Q: The target is an oxidoreductase-like domain-containing protein from Gammaproteobacteria, possibly a single domain of it: MRQLIDQIRTQIPFDLSEEERCGESCHGCSGKLLIYLESELDEWEAKLDQGVVPGFADLSRLAGKARKIATVLRRNGLMPEEAQA

The starting antibody Fv, numbered sequentially along its heavy (H:) and light (L:) chains, is: VH: QVQLQESGAELMKPGASVKLSCKTSGYSYPNSFMEWLKQRPGHGLEWVGEINLYSNSTKYNEKFKGRATFTADTSSNMAYMQLSSLTTEDSAIYYCARLEVSFSPQKSYWGQGTSVTVSS VL: DIVMTQSPSSLSVSAGEKVTLSCKSSQSLSDNEINYNRLAWYQQKPGQAPKLLIYGASTRASGVPDRFTGSGSGTDFTLTISSVQAEDLAVYYCQNLYSTPLTFGAGTKLELK

Predicted complex (target, then binder):
Amino acid sequence: MRQLIDQIRTQIPFDLSEEERCGESCHGCSGKLLIYLESELDEWEAKLDQGVVPGFADLSRLAGKARKIATVLRRNGLMPEEAQA
Amino acid sequence: QVQLQESGAELMKPGASVKLSCKTSGYSYPNSFMEWLKQRPGHGLEWVGEINLYSNSTKYNEKFKGRATFTADTSSNMAYMQLSSLTTEDSAIYYCARLEVSFSPQKSYWGQGTSVTVSS
Amino acid sequence: DIVMTQSPSSLSVSAGEKVTLSCKSSQSLSDNEINYNRLAWYQQKPGQAPKLLIYGASTRASGVPDRFTGSGSGTDFTLTISSVQAEDLAVYYCQNLYSTPLTFGAGTKLELK
Repeated sequence: MRQLIDQIRTQIPFDLSEEERCGESCHGCSGKLLIYLESELDEWEAKLDQGVVPGFADLSRLAGKARKIATVLRRNGLMPEEAQA
Repeated sequence: QVQLQESGAELMKPGASVKLSCKTSGYSYPNSFMEWLKQRPGHGLEWVGEINLYSNSTKYNEKFKGRATFTADTSSNMAYMQLSSLTTEDSAIYYCARLEVSFSPQKSYWGQGTSVTVSS
Repeated sequence: DIVMTQSPSSLSVSAGEKVTLSCKSSQSLSDNEINYNRLAWYQQKPGQAPKLLIYGASTRASGVPDRFTGSGSGTDFTLTISSVQAEDLAVYYCQNLYSTPLTFGAGTKLELK
């Protein structure tokens, strides 16, 4: 779980300013999605510090949410397009 | 490449215990799980539970808790499922599946299945 | 436990036809904030182990052809095969990935005429 959180924090632009998150060309979802995803990561870090042991469903859920949010951020021009596989 | 090889067919009597093995290769990723599934004719697939191959943390379906035990040996690349107090309802094909979770697209690999027959 | 209901139980079609398989859950598999749906689809060919096709309701697993499309949200989900091929003869299962136990549907058997 911590490795997954680290991957997400590295790839998702949580450090965007309020103006970058919510500019007039931005869809209204990006700022809320970034706040939501960051709160999910912080919650898991707190659970891990308390000794909670995540299962496959927990990791798959977090990874899936992060990928879905990244898709929205790319559409809004807040992340670079992914290289083709 | 992740490759899974399951142990051979088992013929068991009621009340016995069986230990199934699943050989996997090339795992060192902390977010790797071994899932165990049961498939009976006419009942579809049933989730037995999982083990984290790195930490050995386990989660069980309540229907099997107390009878199913998962272990993993990283030195031999083996995962095991032991099922105790067997009944004829435990007659099924049992699959192991390795699931890997990352920010990349999810990958899964499956064993060929192990037939367990419990007859009186 | 979340009950997964699949329909139809079996389906017979000609090659090249479009098919639609239904999966319904007894409770929502969606996260409220982002509408992320915790559902997987599997293909099991005769005499083989299941193979992951779709996860997150709509994301294709690695190596899965584009003719397989997952859709739906909440409690109603659909797997669509845009042009059925001979190699698609299999039983298709949906799985709850929302909460343990990670329950499966009874499956839909796809046969070719």

A: All structures here are computed, so every effect on binding is a prediction rather than a measurement.

Q: Would you expect H:L99I + L:Y55W to help this binder engage the target?

A: No, predicted engagement seems unaffected, so neither edit is kept. H:I99 meets target F56 as the leucine did, and framework residue L:W55 joins it. However, the backbones of H:S102 and H:S104 lose hydrogen bonds to target R67, perhaps cancelling that gain.

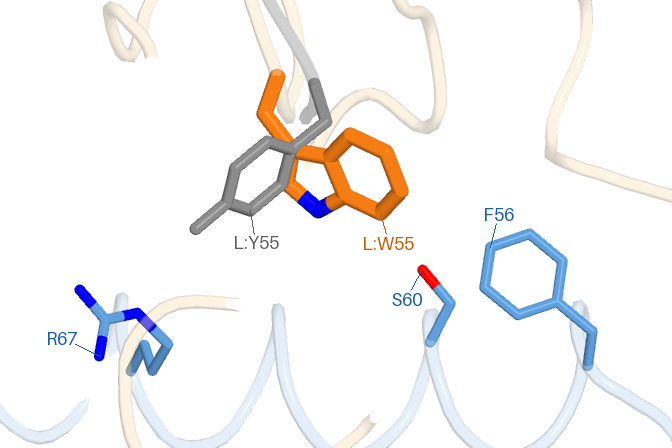
L:Y55W near target F56, S60 and R67, with the old side chain gray, the new one orange and the target blue. These views use one predicted model apiece and draw its polar contacts as dashes; some don't hold up in repeat predictions, and the text doesn't count them.

Q: Is H:P105E + L:D31S predicted to bind more strongly or more weakly than the starting design?

A: Much more strongly, and both edits carry forward. In CDR-H3, the proline had no steady contact, whereas H:E105 hydrogen-bonds through its backbone to target R67, a bond H:S104 loses. In CDR-L1, L:S31 gives up a salt bridge to target K65. A freer, more acidic CDR-H3 may suit R67, but neither edit can be credited alone.

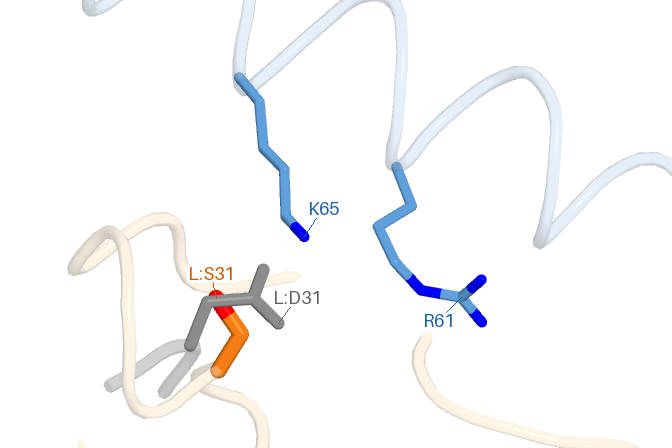
L:D31S beside target R61 and K65.

Q: Which direction does predicted affinity move with L:E33P?

A: Upward, making this the best design so far. Both side chains rest against target Y36, so the contacts do not explain the gain. Proline may steady CDR-L1.

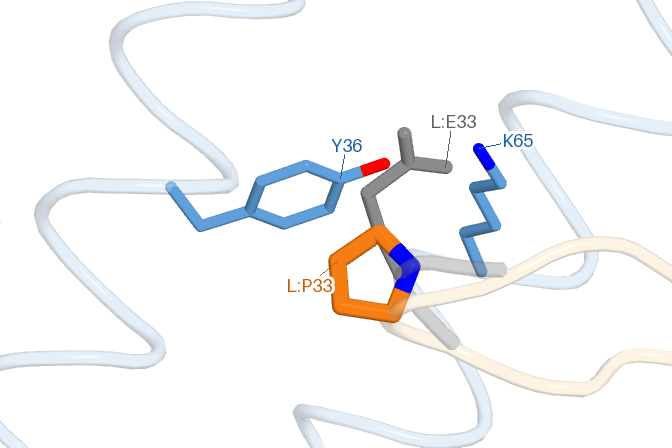
L:E33P with target Y36 and K65.

Q: Would you expect H:P30V to help engagement?

A: No, it seems unaffected in the model, and proline stays. Either small nonpolar residue lets this CDR-H1 position lean on target Q3.

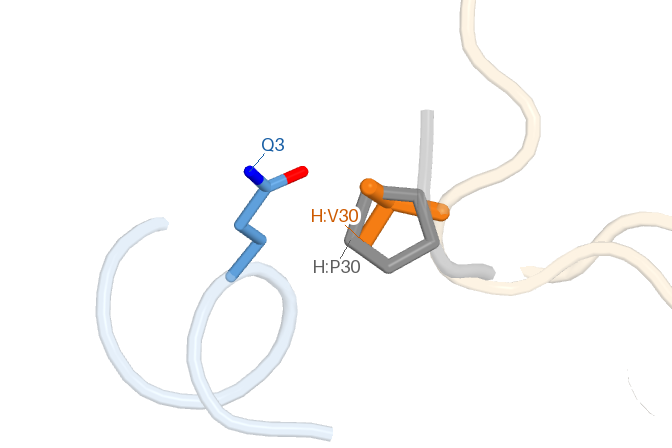
H:P30V next to target Q3.

Q: Which better describes H:K59Y + H:F103Q + L:R38Y + L:Y55V: a stronger predicted binder than the best design so far, or a weaker one?

A: A far weaker one, in a different pose. H:F103 lay against target Q11, I12, A66 and A70, while the glutamine meets Q3 instead. H:Y59 shifts from target V53 and G55 to A57, D58 and R61, L:Y38 moves from R61 to A63, and L:V55 makes no lasting contact. Losing the aromatic anchor may matter, but the four edits share the blame.

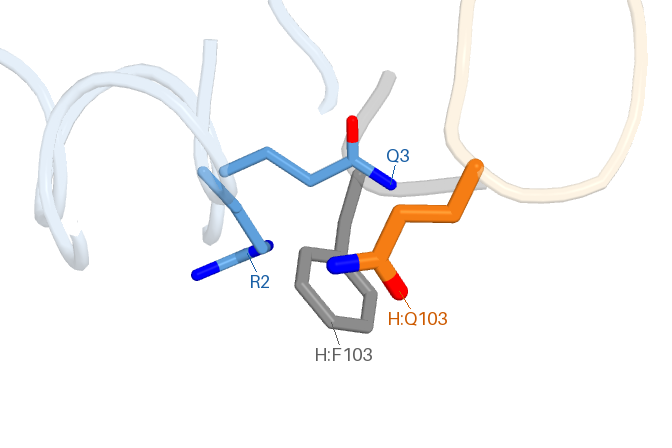
H:F103Q with target R2 and Q3, the old binder laid onto the new pose.

Q: Where does modelled affinity go with L:Y36N + L:Y98F?

A: It stays put, and neither is kept. L:N36 trades contact with target K68 for K65 and a hydrogen bond to the R61 backbone. L:F98 also engages R61. Meanwhile, H:Q106 and L:N35 lose hydrogen bonds to target S60 and K68, so gains and losses may balance.

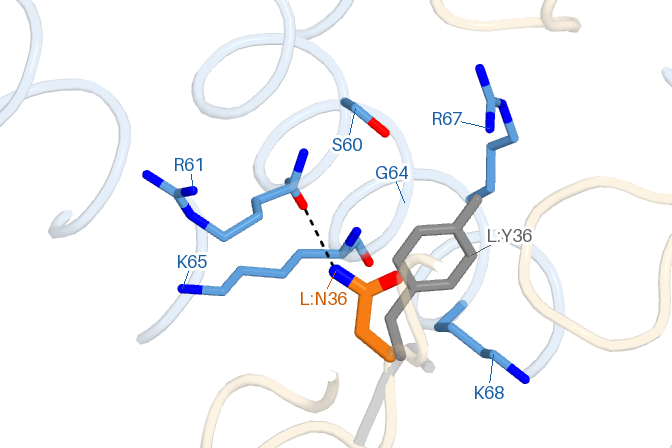
L:Y36N among target S60, R61, G64, K65, R67 and K68.

Q: Should H:K59R + H:S102W + L:Y36R + L:L97K help the binder engage?

A: No, they are predicted to hinder it severely, and no reliable complex emerges. H:S102 bonded to target R67, L:Y36 lay against G64 and K68, and L:L97 grazed F56. Added bulk and positive charge near this basic helix could be responsible, though no edit is isolated.

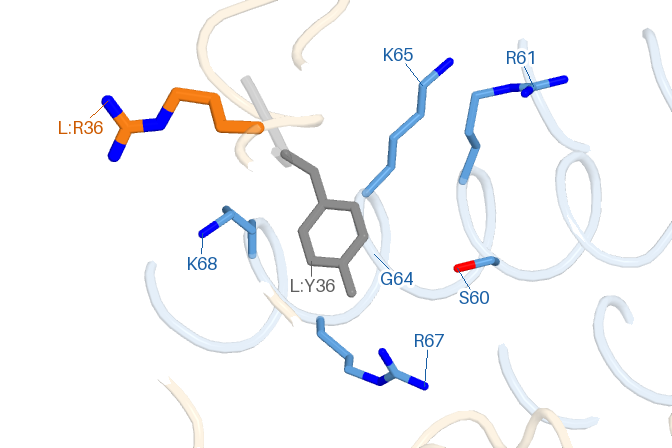
L:Y36R with target S60, R61, G64, K65, R67 and K68.

Q: Does H:F103N make a stronger or a weaker predicted binder?

A: A far weaker one, which cannot be placed with confidence. The phenylalanine fitted among target Q11, I12, A66 and A70, with backbone hydrogen bonds to Q7 and R67. Small, polar asparagine probably cannot fill this largely nonpolar site between helices.

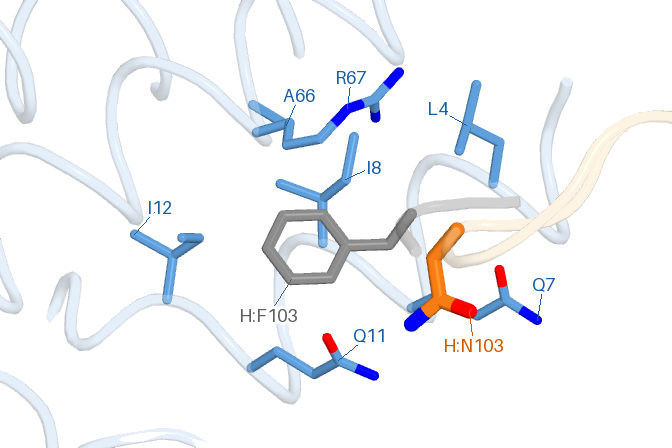
H:F103N with target L4, Q7, I8, Q11, I12, A66 and R67.

Q: Which way does computed affinity move with H:F33R + H:F103L?

A: Sharply downward, again without a dependable pose. Besides shrinking H:F103, this variant puts a charge where CDR-H1's H:F33 covered target G55, F56 and L59, a hydrophobic patch unlikely to welcome arginine.

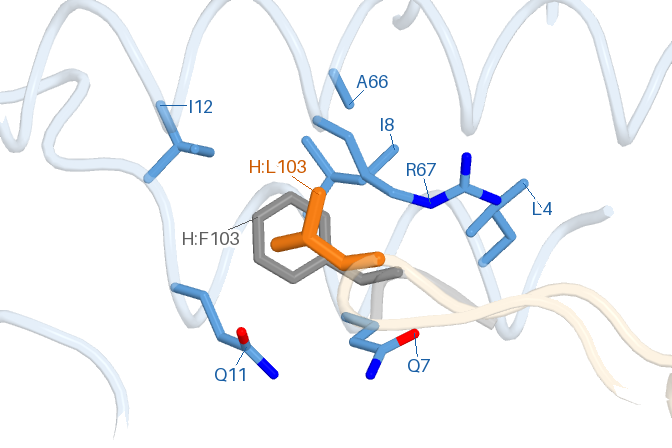
H:F103L, from the paired variant, with target L4, Q7, I8, Q11, I12, A66 and R67.

Q: Would you expect H:F103L alone to help?

A: No, it should hinder engagement, though less severely. Leucine keeps both backbone bonds and reaches target I8, but loses I12 and A70. It seems a partial substitute for the ring, and the comparison suggests H:F33R added damage of its own.

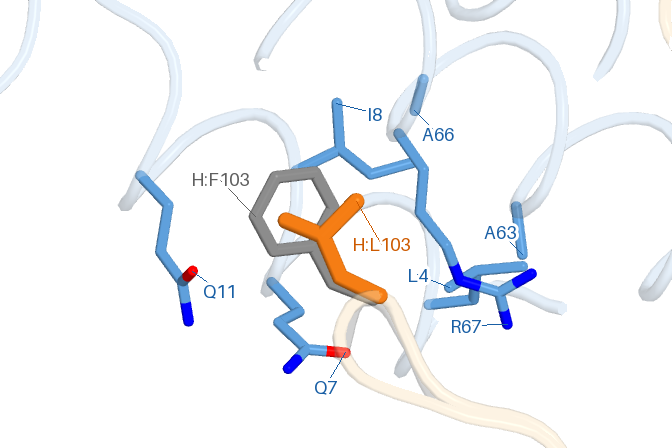
H:F103L alone, with target L4, Q7, I8, Q11, A63, A66 and R67.

Q: Is the L:Y98L variant stronger or weaker in the predictions?

A: Neither; it binds equivalently, and tyrosine stays. This CDR-L3 residue only brushed target A57, while leucine bonds to R61 through its backbone, which needs no particular side chain.

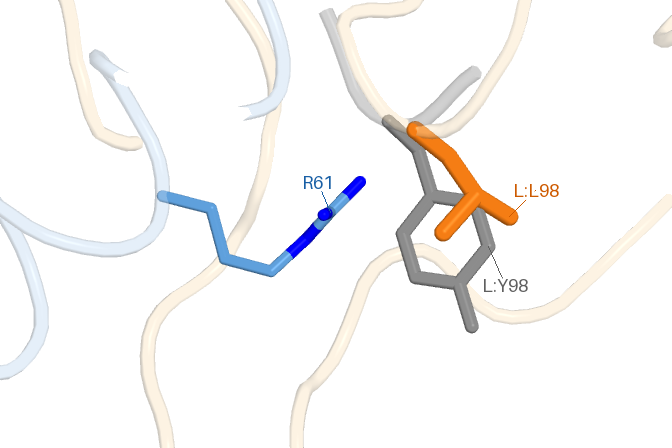
L:Y98L beside target R61.

Q: Which direction does predicted affinity take with H:Y29K + H:N31G + L:I34S + L:L102F?

A: Downward. L:I34 touched target Y36, K65, K68 and I69, and serine retains only K65. H:G31 nearly loses target L59, while H:K29, like the tyrosine, has no stable contact. L:F102 gains target F56 and A57, apparently too little to offset the lost packing.

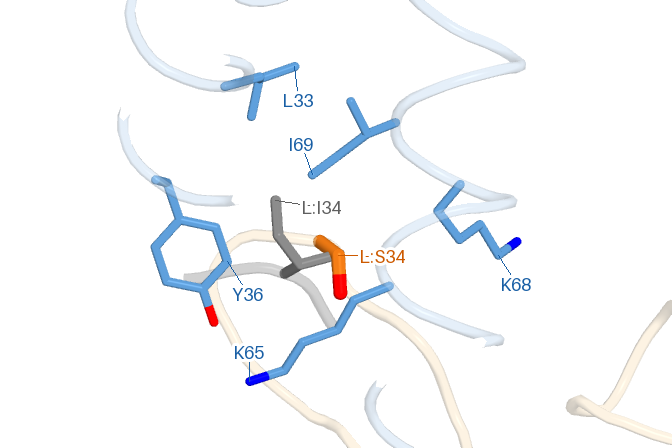
L:I34S with target L33, Y36, K65, K68 and I69.

Q: Would you expect H:S104E + L:I34Y to improve engagement?

A: No, they should hinder it. H:E104 only skims target Q7 and R67. L:Y34 reaches target L33 but leaves K65 and K68, and neighboring L:N35 loses its bond to K68. Isoleucine may fit better than either serine or tyrosine, although neither replacement appears alone.

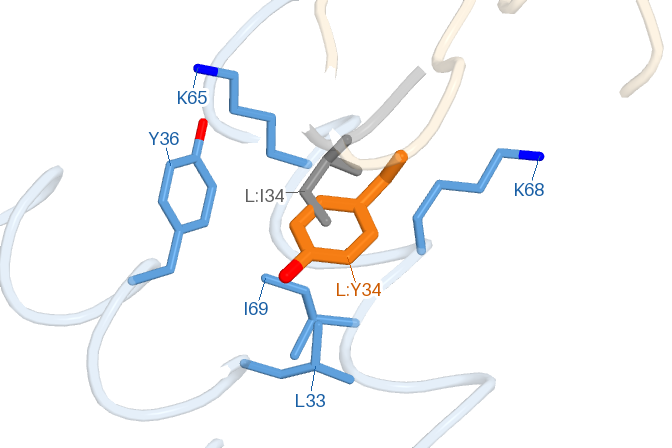
L:I34Y with target L33, Y36, K65, K68 and I69.

Q: Is L:S31Y a stronger predicted binder than the best design so far, or a weaker one?

A: A weaker one. Serine hardly met target K65, whereas tyrosine lies against K65 and R61 and hydrogen-bonds to R61. These added contacts do not explain the decline; bulk may strain CDR-L1.

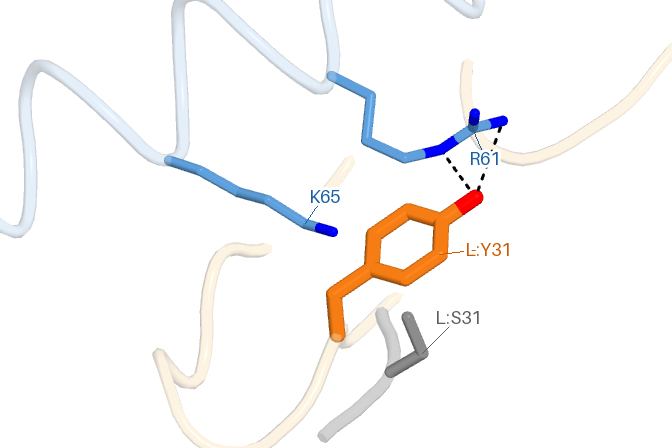
L:S31Y near target R61 and K65.

Q: How does modelled affinity move with H:P30Y + H:K59I?

A: It stays put, so neither carries forward. H:Y30 still touches target Q3. In CDR-H2, H:I59 loses the lysine's hydrogen bond to the target V53 backbone and most contact with G55, suggesting these are dispensable.

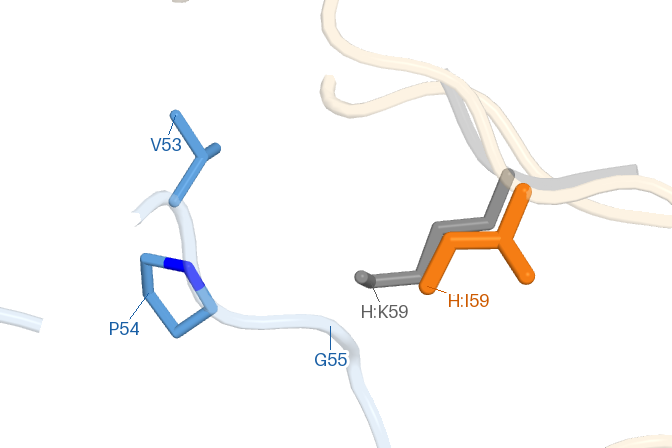
H:K59I with target V53, P54 and G55.

Q: Would you expect H:E35L + H:E50W to help?

A: No, they should hinder engagement greatly. H:W50 contacts target G55 and F56 but loses the glutamate's hydrogen bond to the F56 backbone. H:L35 loses a faint touch on F56, and H:Q106 lets go of F56 and S60. The pair may crowd this site while removing a useful polar partner.

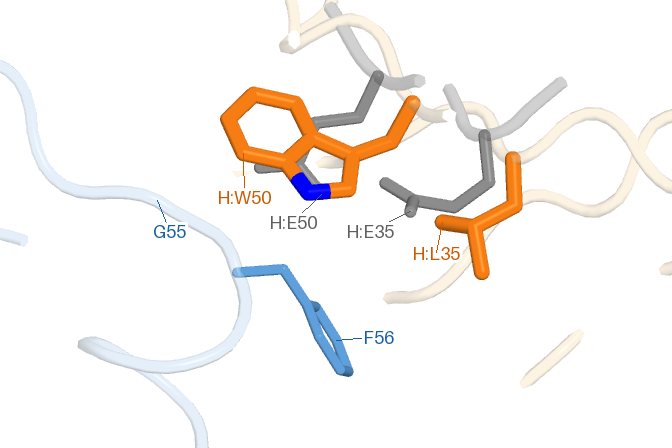
H:E50W + H:E35L near target G55 and F56.

Q: Which describes H:S57A + H:L99M + L:N35G + L:R38S in the predictions: stronger or weaker?

A: Stronger, and all four carry forward. L:S38 removes a positive charge close to target R61, plausibly easing repulsion. H:M99 keeps contact with target F56, and H:A57 remains marginal at V53. L:G35 preserves the backbone bond to target K68, and L:I34 adds another. No single edit can take the credit.

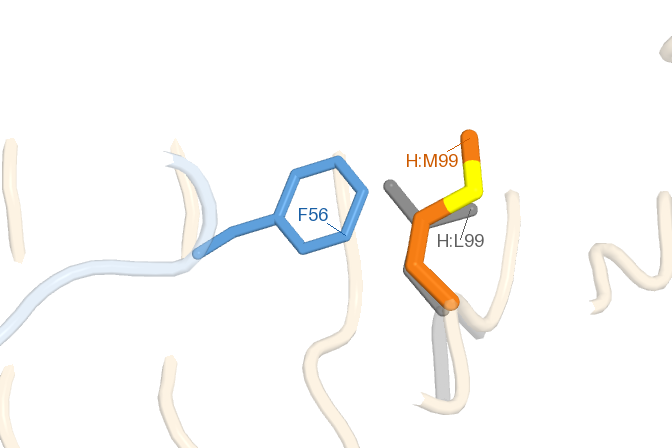
H:L99M against target F56.

Q: Which direction does computed affinity move with H:Q106L + L:Y98R?

A: Nowhere, and neither is kept. H:L106 stays against target F56 but drops the hydrogen bond to S60. L:R98 keeps the backbone bond to target R61, adding contact but also a like charge, effects that may cancel.

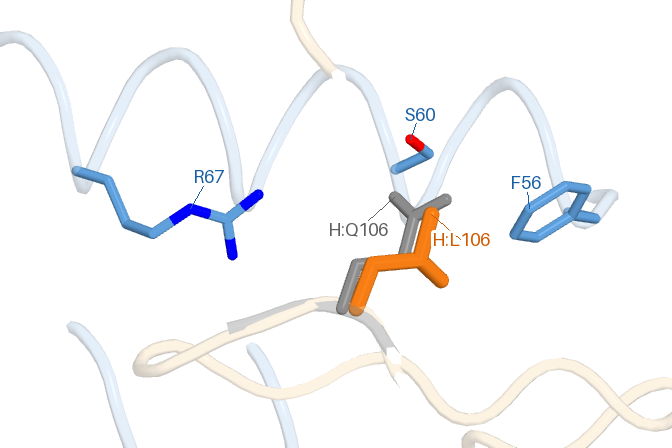
H:Q106L with target F56, S60 and R67.

Q: Which design comes out best overall?

A: The one combining H:S57A + H:L99M + H:P105E + L:D31S + L:E33P + L:N35G + L:R38S. Its interface is confidently modelled, and it is predicted to bind far better than the start: VH: QVQLQESGAELMKPGASVKLSCKTSGYSYPNSFMEWLKQRPGHGLEWVGEINLYSNATKYNEKFKGRATFTADTSSNMAYMQLSSLTTEDSAIYYCARMEVSFSEQKSYWGQGTSVTVSS VL: DIVMTQSPSSLSVSAGEKVTLSCKSSQSLSSNPIGYNSLAWYQQKPGQAPKLLIYGASTRASGVPDRFTGSGSGTDFTLTISSVQAEDLAVYYCQNLYSTPLTFGAGTKLELK

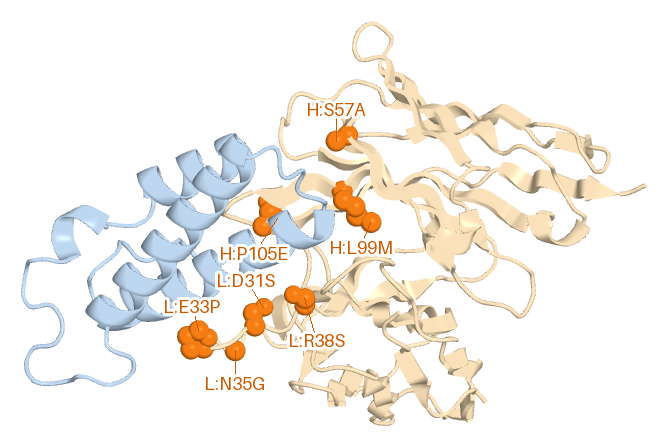
The final complex, with the target pale blue, the binder pale orange and side chains that differ from the start as orange spheres.

Q: What does this target want from a binder?

A: The predictions most clearly favor phenylalanine at H:103, between the target's helices; leucine is weaker and asparagine far weaker. They also favor surrounding target F56 with aromatic H:F33 and nonpolar H:V101 and H:M99, while H:E50 bonds to its backbone.

Along the target's basic helix, they favor backbone hydrogen bonds from CDR-H3 to R67 and from CDR-L1 to K68. Proline at L:33 and a small residue at L:31 are preferred. Isoleucine at L:34, glutamate at H:105 and a small neutral residue at L:38 also look suitable, though that evidence comes from combined edits. H:30 and L:98 are tolerant.

The predictions argue against polar replacements for H:F103 or H:F33, bulk at L:31, and probably bulk at H:50 or several added positive charges facing the target. Extra contacts alone do not ensure better predicted binding.